Biochemist: The target is UPF0102 protein G4O08_08545 from an Anaerolineae bacterium.

Its sequence is: MSRARRKMGMWGEKVAAAYLAERGYEILERNVRNAEGELDIVAKQGDWIVFVEVKARGSQEFGSPEEALTVSKQDRLRKTAWAYLEERECLDALWRIDVVAIEGTQAGGVDRLEHYEYAVGGGMNP

The starting minibinder is: SNLTPKEQALELIREIVDGDPKKRLRNKKELARVLKEHPQLEEELSRVDMSGKGRAVFQNALVQ

Predicted structure:
């Protein structure tokens, strides 16, 4: 992964975490890895553990950041989230997977941000 | 008086979302069992109009 893509990902994650915190989410962890994969942000909203996939791209890139997750990616995210909960003995938790899609740059700021609740299993409609 | 498997699954989903948190793990395990016993429910329940919370509980039960 190029230096520029790593910086974009890091910036996007920071933007998403700030957005969630401003809306009352508690940020539990970032950049978690386990045997099934990686979780960008783990947050809590009330009684729910919320796993947030962050999709960021620059304003000059083709396509949109909110492009639908493939079935394969959705399955991996679910397995990764479940492994996280099992590891921490939180299988009794309510949980969901959201997407935060960001268009912009670190230098230029955020041009657009969309938060898709229940993006895995519930579709990508805001 | 006997619930169909579909009715049982929907009741469990509602109880997991809105019911007693102390019963949540037991109810989640029972939901997973019902869905495994009745594989046709995956398609049937995908067509039901349910809340985002309910749909998440349903989908998560398929993961095991």
């Amino acid at each position: 992964m190029s230096r520029a893509r790593r910086k974009m990902g890091m910036w996007g994650e920071k933007v998403a975490a700030a957005y969630l915190a401003e809306r009352g989410y508690e940020i539990l962890e970032r950049n978690v890895r386990n045997a099934e994969g990686e979780l960008d942000i783990v947050a809590k909203q009330g009684d729910w553990i919320v796993f947030v996939e962050v999709k960021a791209r620059g304003s000059q890139e083709f396509g949109s950041p909110e492009e639908a997750l493939t079935v394969s990616k959705q399955d991996r995210l679910r397995k990764t989230a479940w492994a996280y909960l099992e590891e921490r003995e939180c299988l009794d938790a309510l949980w969901r997977i959201d997407v935060v899609a960001i268009e912009g740059t670190q230098a230029g700021g955020v041009d657009r941000l969309e938060h898709y609740e229940y993006a895995v299993g519930g579709g990508m409609n805001p | 008086s006997n619930l169909t498997p579909k009715e049982q699954a929907l009741e469990l989903i509602r109880e997991i979302v809105d019911g007693d948190p102390k019963k949540r793990l037991r109810n989640k395990k029972e939901l997973a069992r019902v869905l495994k016993e009745h594989p046709q429910l995956e398609e049937e329940l995908s067509r039901v109009d349910m809340s985002g919370k309910g749909r998440a509980v349903f989908q998560n039960a398929l993961v095991q």

Structural biologist: All the structures and outcomes here are computed predictions, untested by experiment.

Biochemist: What do the binder substitutions I16V and V57L do together?

Structural biologist: The variant is predicted to bind far worse. Ile16 in helix 1 and Val57 in helix 4 both graze the target's Leu94. Val16 still does, but Leu57 has no consistent contact, and binder Arg24 loses its hydrogen bond to the backbone of target Asp92. The pair may disturb the binder's own packing.

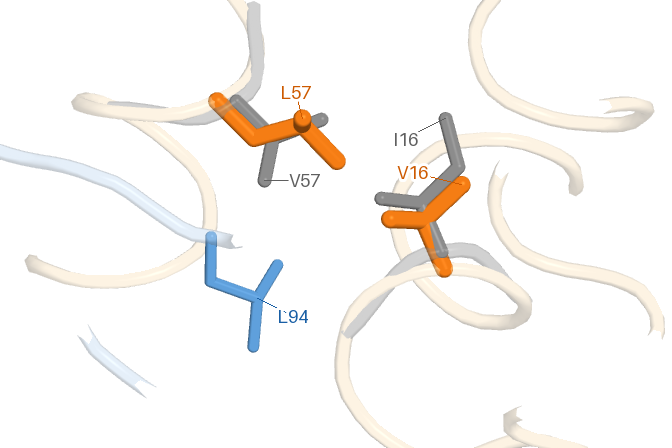
I16V and V57L near target Leu94, with old side chains gray, new ones orange and the target blue. Only one of the repeated predictions is pictured each time, with dashes for its possible hydrogen bonds; the text counts only contacts that most of the models share.

Biochemist: And I16R alone?

Structural biologist: It is also predicted to bind far worse. The light touch on target Leu94 gives way to an uncertain binding position, possibly because a charge suits this hydrophobic spot poorly.

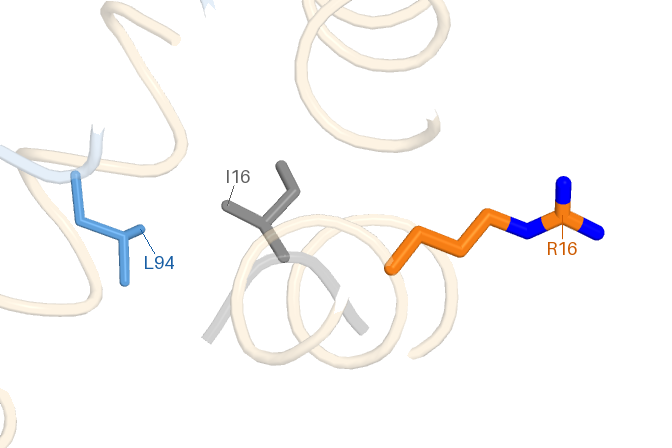
I16R laid onto the parent's pose, beside target Leu94.

Biochemist: What about A56V, in helix 4?

Structural biologist: That variant is predicted to bind worse. Ala56 rests against target Trp48 and Tyr118, whereas valine meets Arg96 and Tyr118. Its branched side chain may not fit beside Trp48 in this setting.

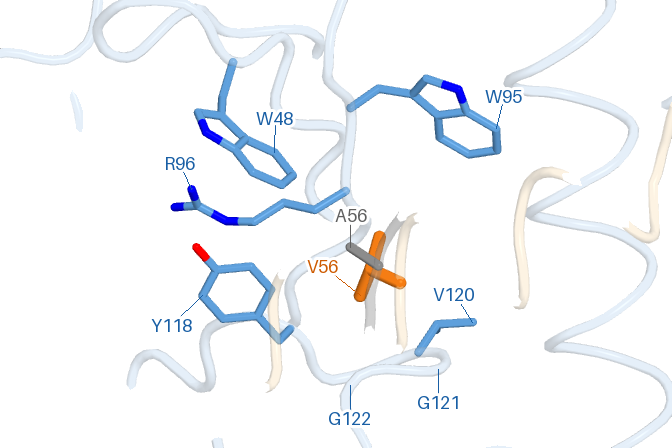
A56V with target Trp48, Arg96 and Tyr118.

Biochemist: How does A56D compare with the parent sequence?

Structural biologist: It is predicted to bind far worse, and no reliable arrangement emerges. Where alanine lies against the target's aromatic rings, a carboxylate would probably lose water without compensation.

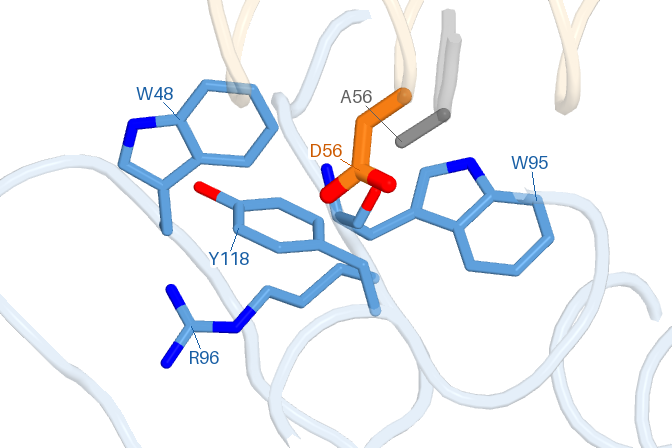
A56D among target Trp48, Trp95, Arg96 and Tyr118.

Biochemist: And A56N with Q59T?

Structural biologist: Together they are predicted to bind far worse. In the parent sequence, Ala56 meets target Trp48 and Tyr118, and Gln59, a helical turn along, meets target Gly121. The variant cannot be placed with confidence. Polarity at 56 may be unwelcome, but either substitution could be responsible.

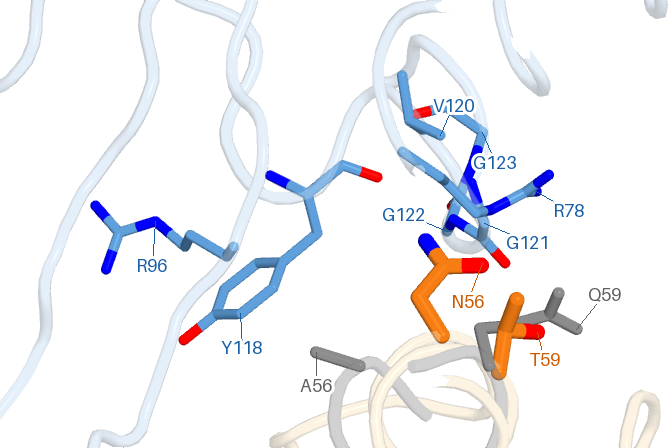
A56N and Q59T overlaid on the parent's pose, near target Tyr118 and Gly121.

Biochemist: What happens with Q59W?

Structural biologist: This one is predicted to bind better. Glutamine contacts only Gly121 on the target, while tryptophan lies against Arg78, Gly121 and Gly122 and hydrogen bonds to the Gly121 backbone. Glycines leave their backbone exposed, which plausibly suits a broad, flat ring. Q59W joins the parent sequence.

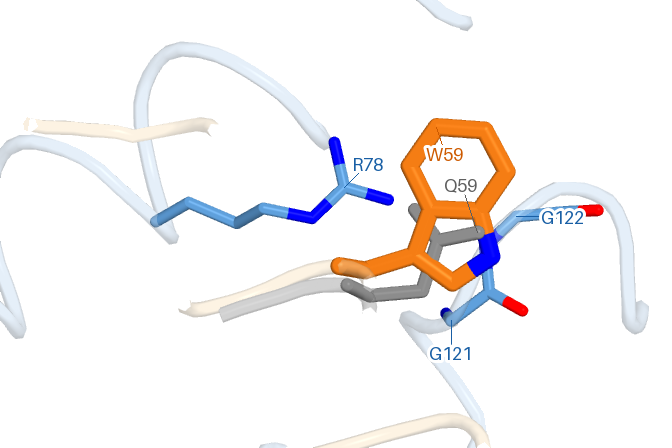
Q59W with target Arg78, Gly121 and Gly122.

Biochemist: With Trp59 present, what does A56V do?

Structural biologist: The variant is predicted to bind far worse. Ala56 now leans only on target Tyr118, and valine keeps that contact and adds Arg96. Those contacts don't explain the drop.

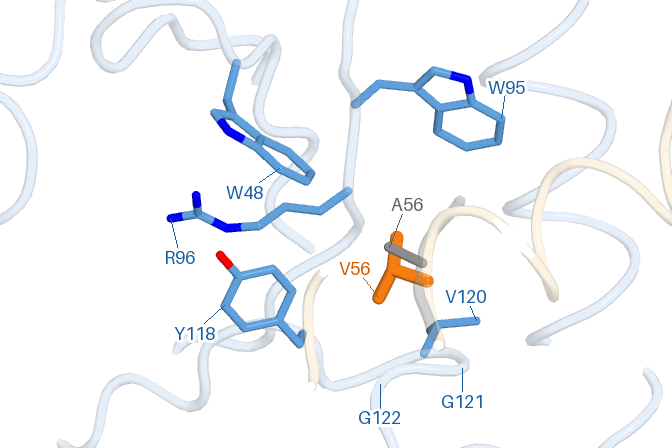
A56V near target Trp48, Arg96 and Tyr118.

Biochemist: How about G52F, also in helix 4?

Structural biologist: It is predicted to bind worse. Gly52 only brushes target Tyr118, and phenylalanine presses against it. Binder Arg24 gains packing with target Asp92, while binder Trp59 gains a backbone hydrogen bond with target Arg78 and contact with Val120. Added contacts need not mean improvement, and the cost here is unexplained.

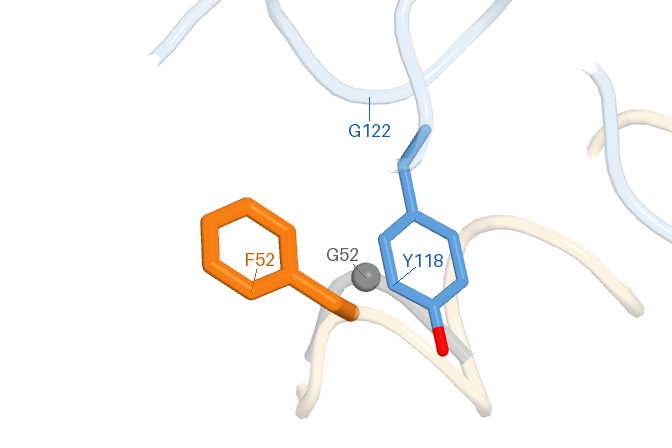
G52F beside target Tyr118 and Gly122.

Biochemist: What do K53R and N60H do on that helix?

Structural biologist: With both, the design is predicted to bind far worse. Lys53 spans target Trp48 and Tyr118, but arginine keeps only Trp48. His60, like asparagine, touches target Trp95 and hydrogen bonds to its backbone. Elsewhere, binder Trp59 gains target Val120, but binder Leu25 loses target Leu91 and Asp92, and binder Val63 loses target Trp82. That suggests a shift across the interface, which can't be assigned to either substitution alone.

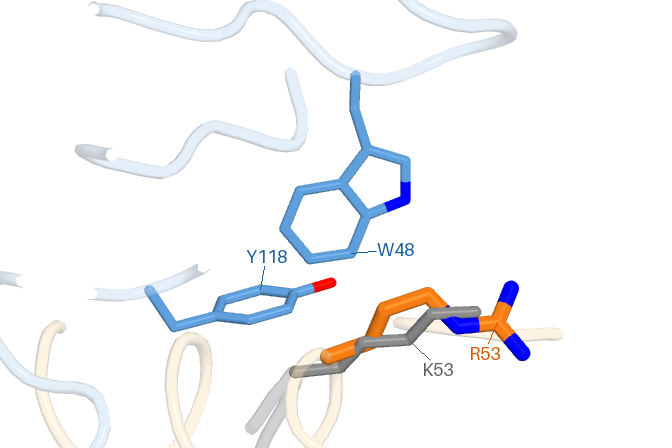
K53R with target Trp48 and Tyr118.

Biochemist: Over in helix 2, what about R24Y?

Structural biologist: This variant is predicted to bind far worse. Arg24 lies against target Leu94 and hydrogen bonds to the Asp92 backbone, and with tyrosine the docking becomes uncertain. A rigid, neutral ring probably can't replace a flexible cation beside this acidic loop.

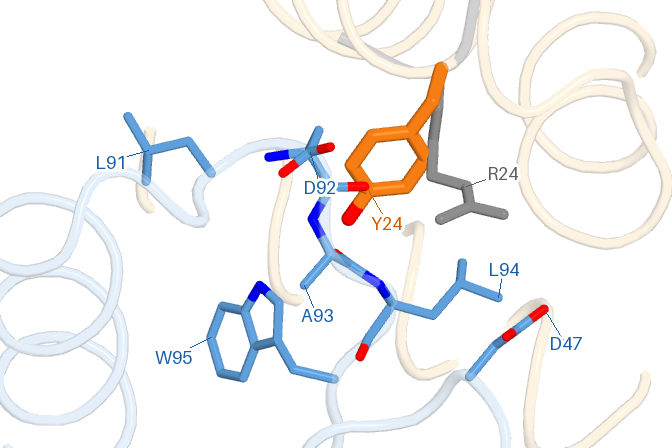
R24Y laid onto the parent's pose, near target Asp47, Asp92 and Leu94.

Biochemist: And R24E with L25Y?

Structural biologist: That pair is predicted to bind far worse too. It replaces both the arginine and the leucine that sits against target Leu91 and Asp92, and leaves no trustworthy pose. Glutamate may be repelled by target Asp47 and Asp92, though tyrosine's bulk could also matter.

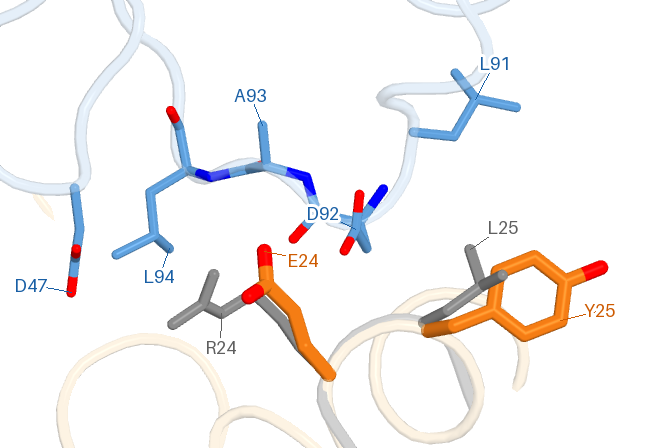
R24E and L25Y overlaid on the parent's pose, with target Asp47, Leu91 and Asp92.

Biochemist: How does K28R fare?

Structural biologist: It is predicted to bind far worse. Lys28, in helix 2, hydrogen bonds to the backbone of target Leu91 and Ala93. Arginine keeps both and adds Asp92, so the contacts don't account for the result. Perhaps lysine's compact tip fits this loop with less strain.

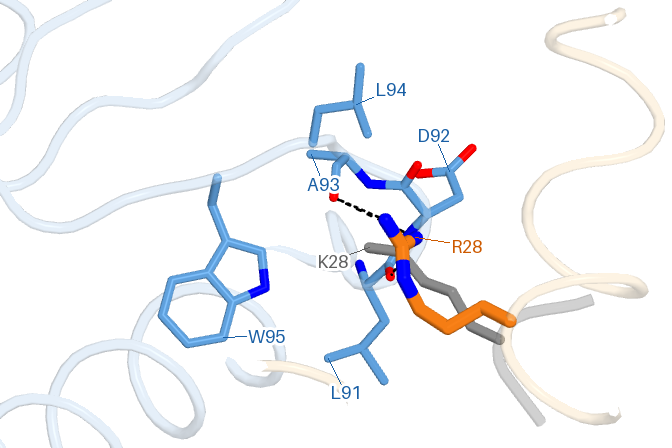
K28R beside target Leu91, Asp92 and Ala93.

Biochemist: What about G52P with G54H?

Structural biologist: The combination is predicted to bind better. Pro52 settles against target Tyr118, which glycine only skims, while position 54 has no lasting target contact before or after. Replacing two flexible glycines may steady helix 4, although their separate contributions are unknown. Both substitutions enter the parent sequence.

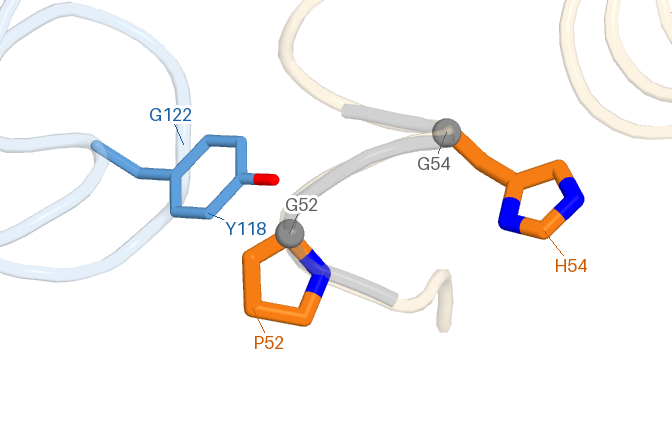
G52P and G54H with target Tyr118 and Gly122.

Biochemist: And what does A56V do in this parent sequence?

Structural biologist: Here it is predicted to bind better, and it is carried forward. Alanine contacts only target Tyr118, while valine reaches Trp48, Tyr118 and Gly121. In both earlier settings, valine meets Arg96 and misses Trp48. Pro52 and His54 may position the helix so that the extra methyl groups fit.

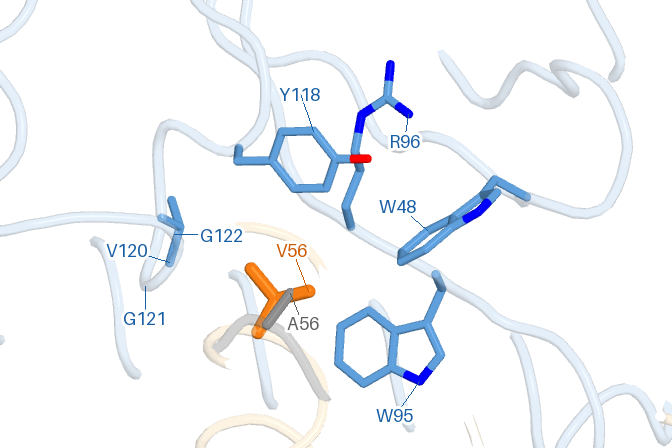
A56V among target Trp48, Tyr118 and Gly121.

Biochemist: What comes of P52F?

Structural biologist: The variant is predicted to bind far worse. Proline sits against target Tyr118 and Gly122, whereas with phenylalanine the binder has no dependable placement. Since phenylalanine also trails glycine here, its size is a plausible problem.

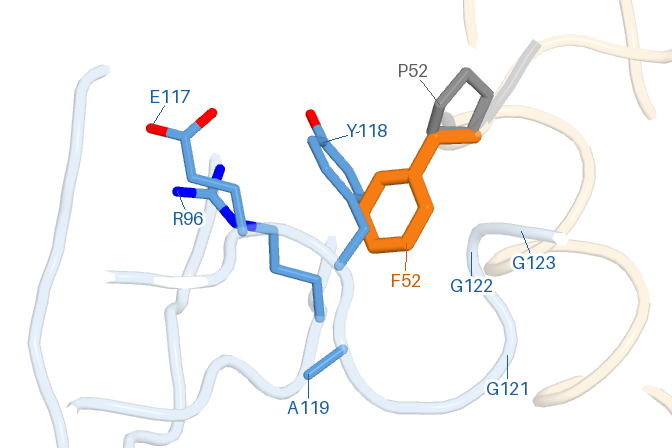
P52F laid onto the parent's pose, near target Tyr118 and Gly122.

Biochemist: And Q64R?

Structural biologist: It is predicted to bind about as well as the parent sequence, so Gln64 stays. At the binder's tail, arginine turns a glancing touch on target Trp82 into fuller packing, with no evident benefit.

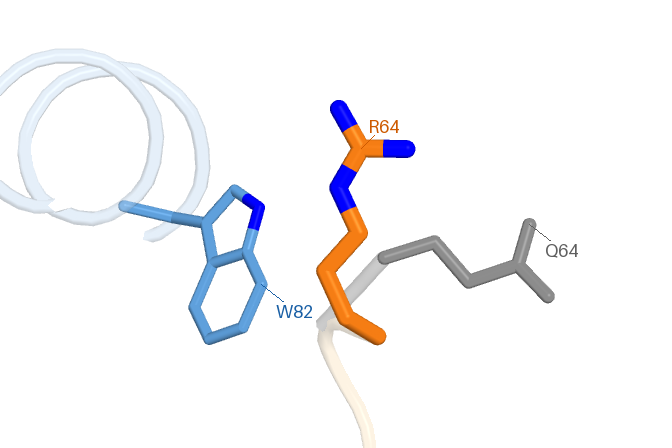
Q64R beside target Trp82.

Biochemist: Which design comes out best overall?

Structural biologist: The one carrying G52P, G54H, A56V and Q59W. It is predicted to bind far better than the starting design, with a confidently modelled interface.

Its sequence is: SNLTPKEQALELIREIVDGDPKKRLRNKKELARVLKEHPQLEEELSRVDMSPKHRVVFWNALVQ

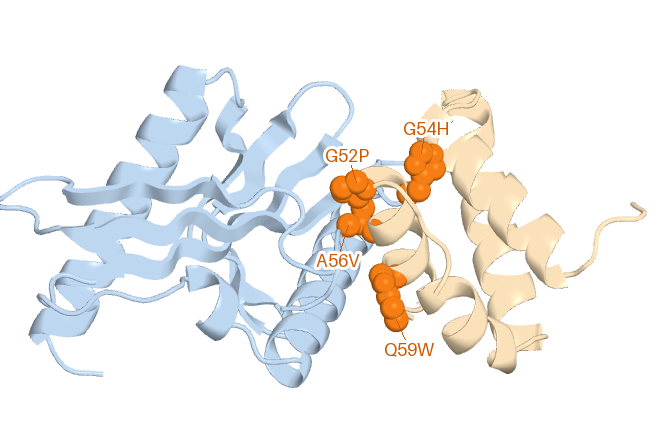
The final complex, with the target pale blue, the binder pale orange and the side chains changed from the start as orange spheres.

Biochemist: So what does this target want from a binder?

Structural biologist: On binder helix 2, the predictions favor keeping two positive residues and a leucine. Arg24 forms a salt bridge with target Asp47 in the final design, Leu25 covers target Leu91 and Asp92, and Lys28 hydrogen bonds to that loop's backbone.

On helix 4, they favor close packing against target Trp48, Tyr118 and the glycines at 121 to 123. That comes from compact Pro52, the long side chains of Lys53 and Arg55, the broad ring of Trp59 and a small nonpolar residue at 56. Valine beats alanine there only once Pro52 and His54 are present, so a substitution can deserve another look when its neighbors change. Binder Asn60 adds a hydrogen bond to the backbone of target Trp95, and binder Val63 rests on target Arg78, Lys79 and Trp82.

The predictions disfavor arginine at binder position 16, tyrosine at 24, phenylalanine at 52 and aspartate at 56. Even the charge-preserving K28R fares poorly. They also disfavor I16V with V57L, A56N with Q59T, K53R with N60H, and R24E with L25Y, though only as pairs.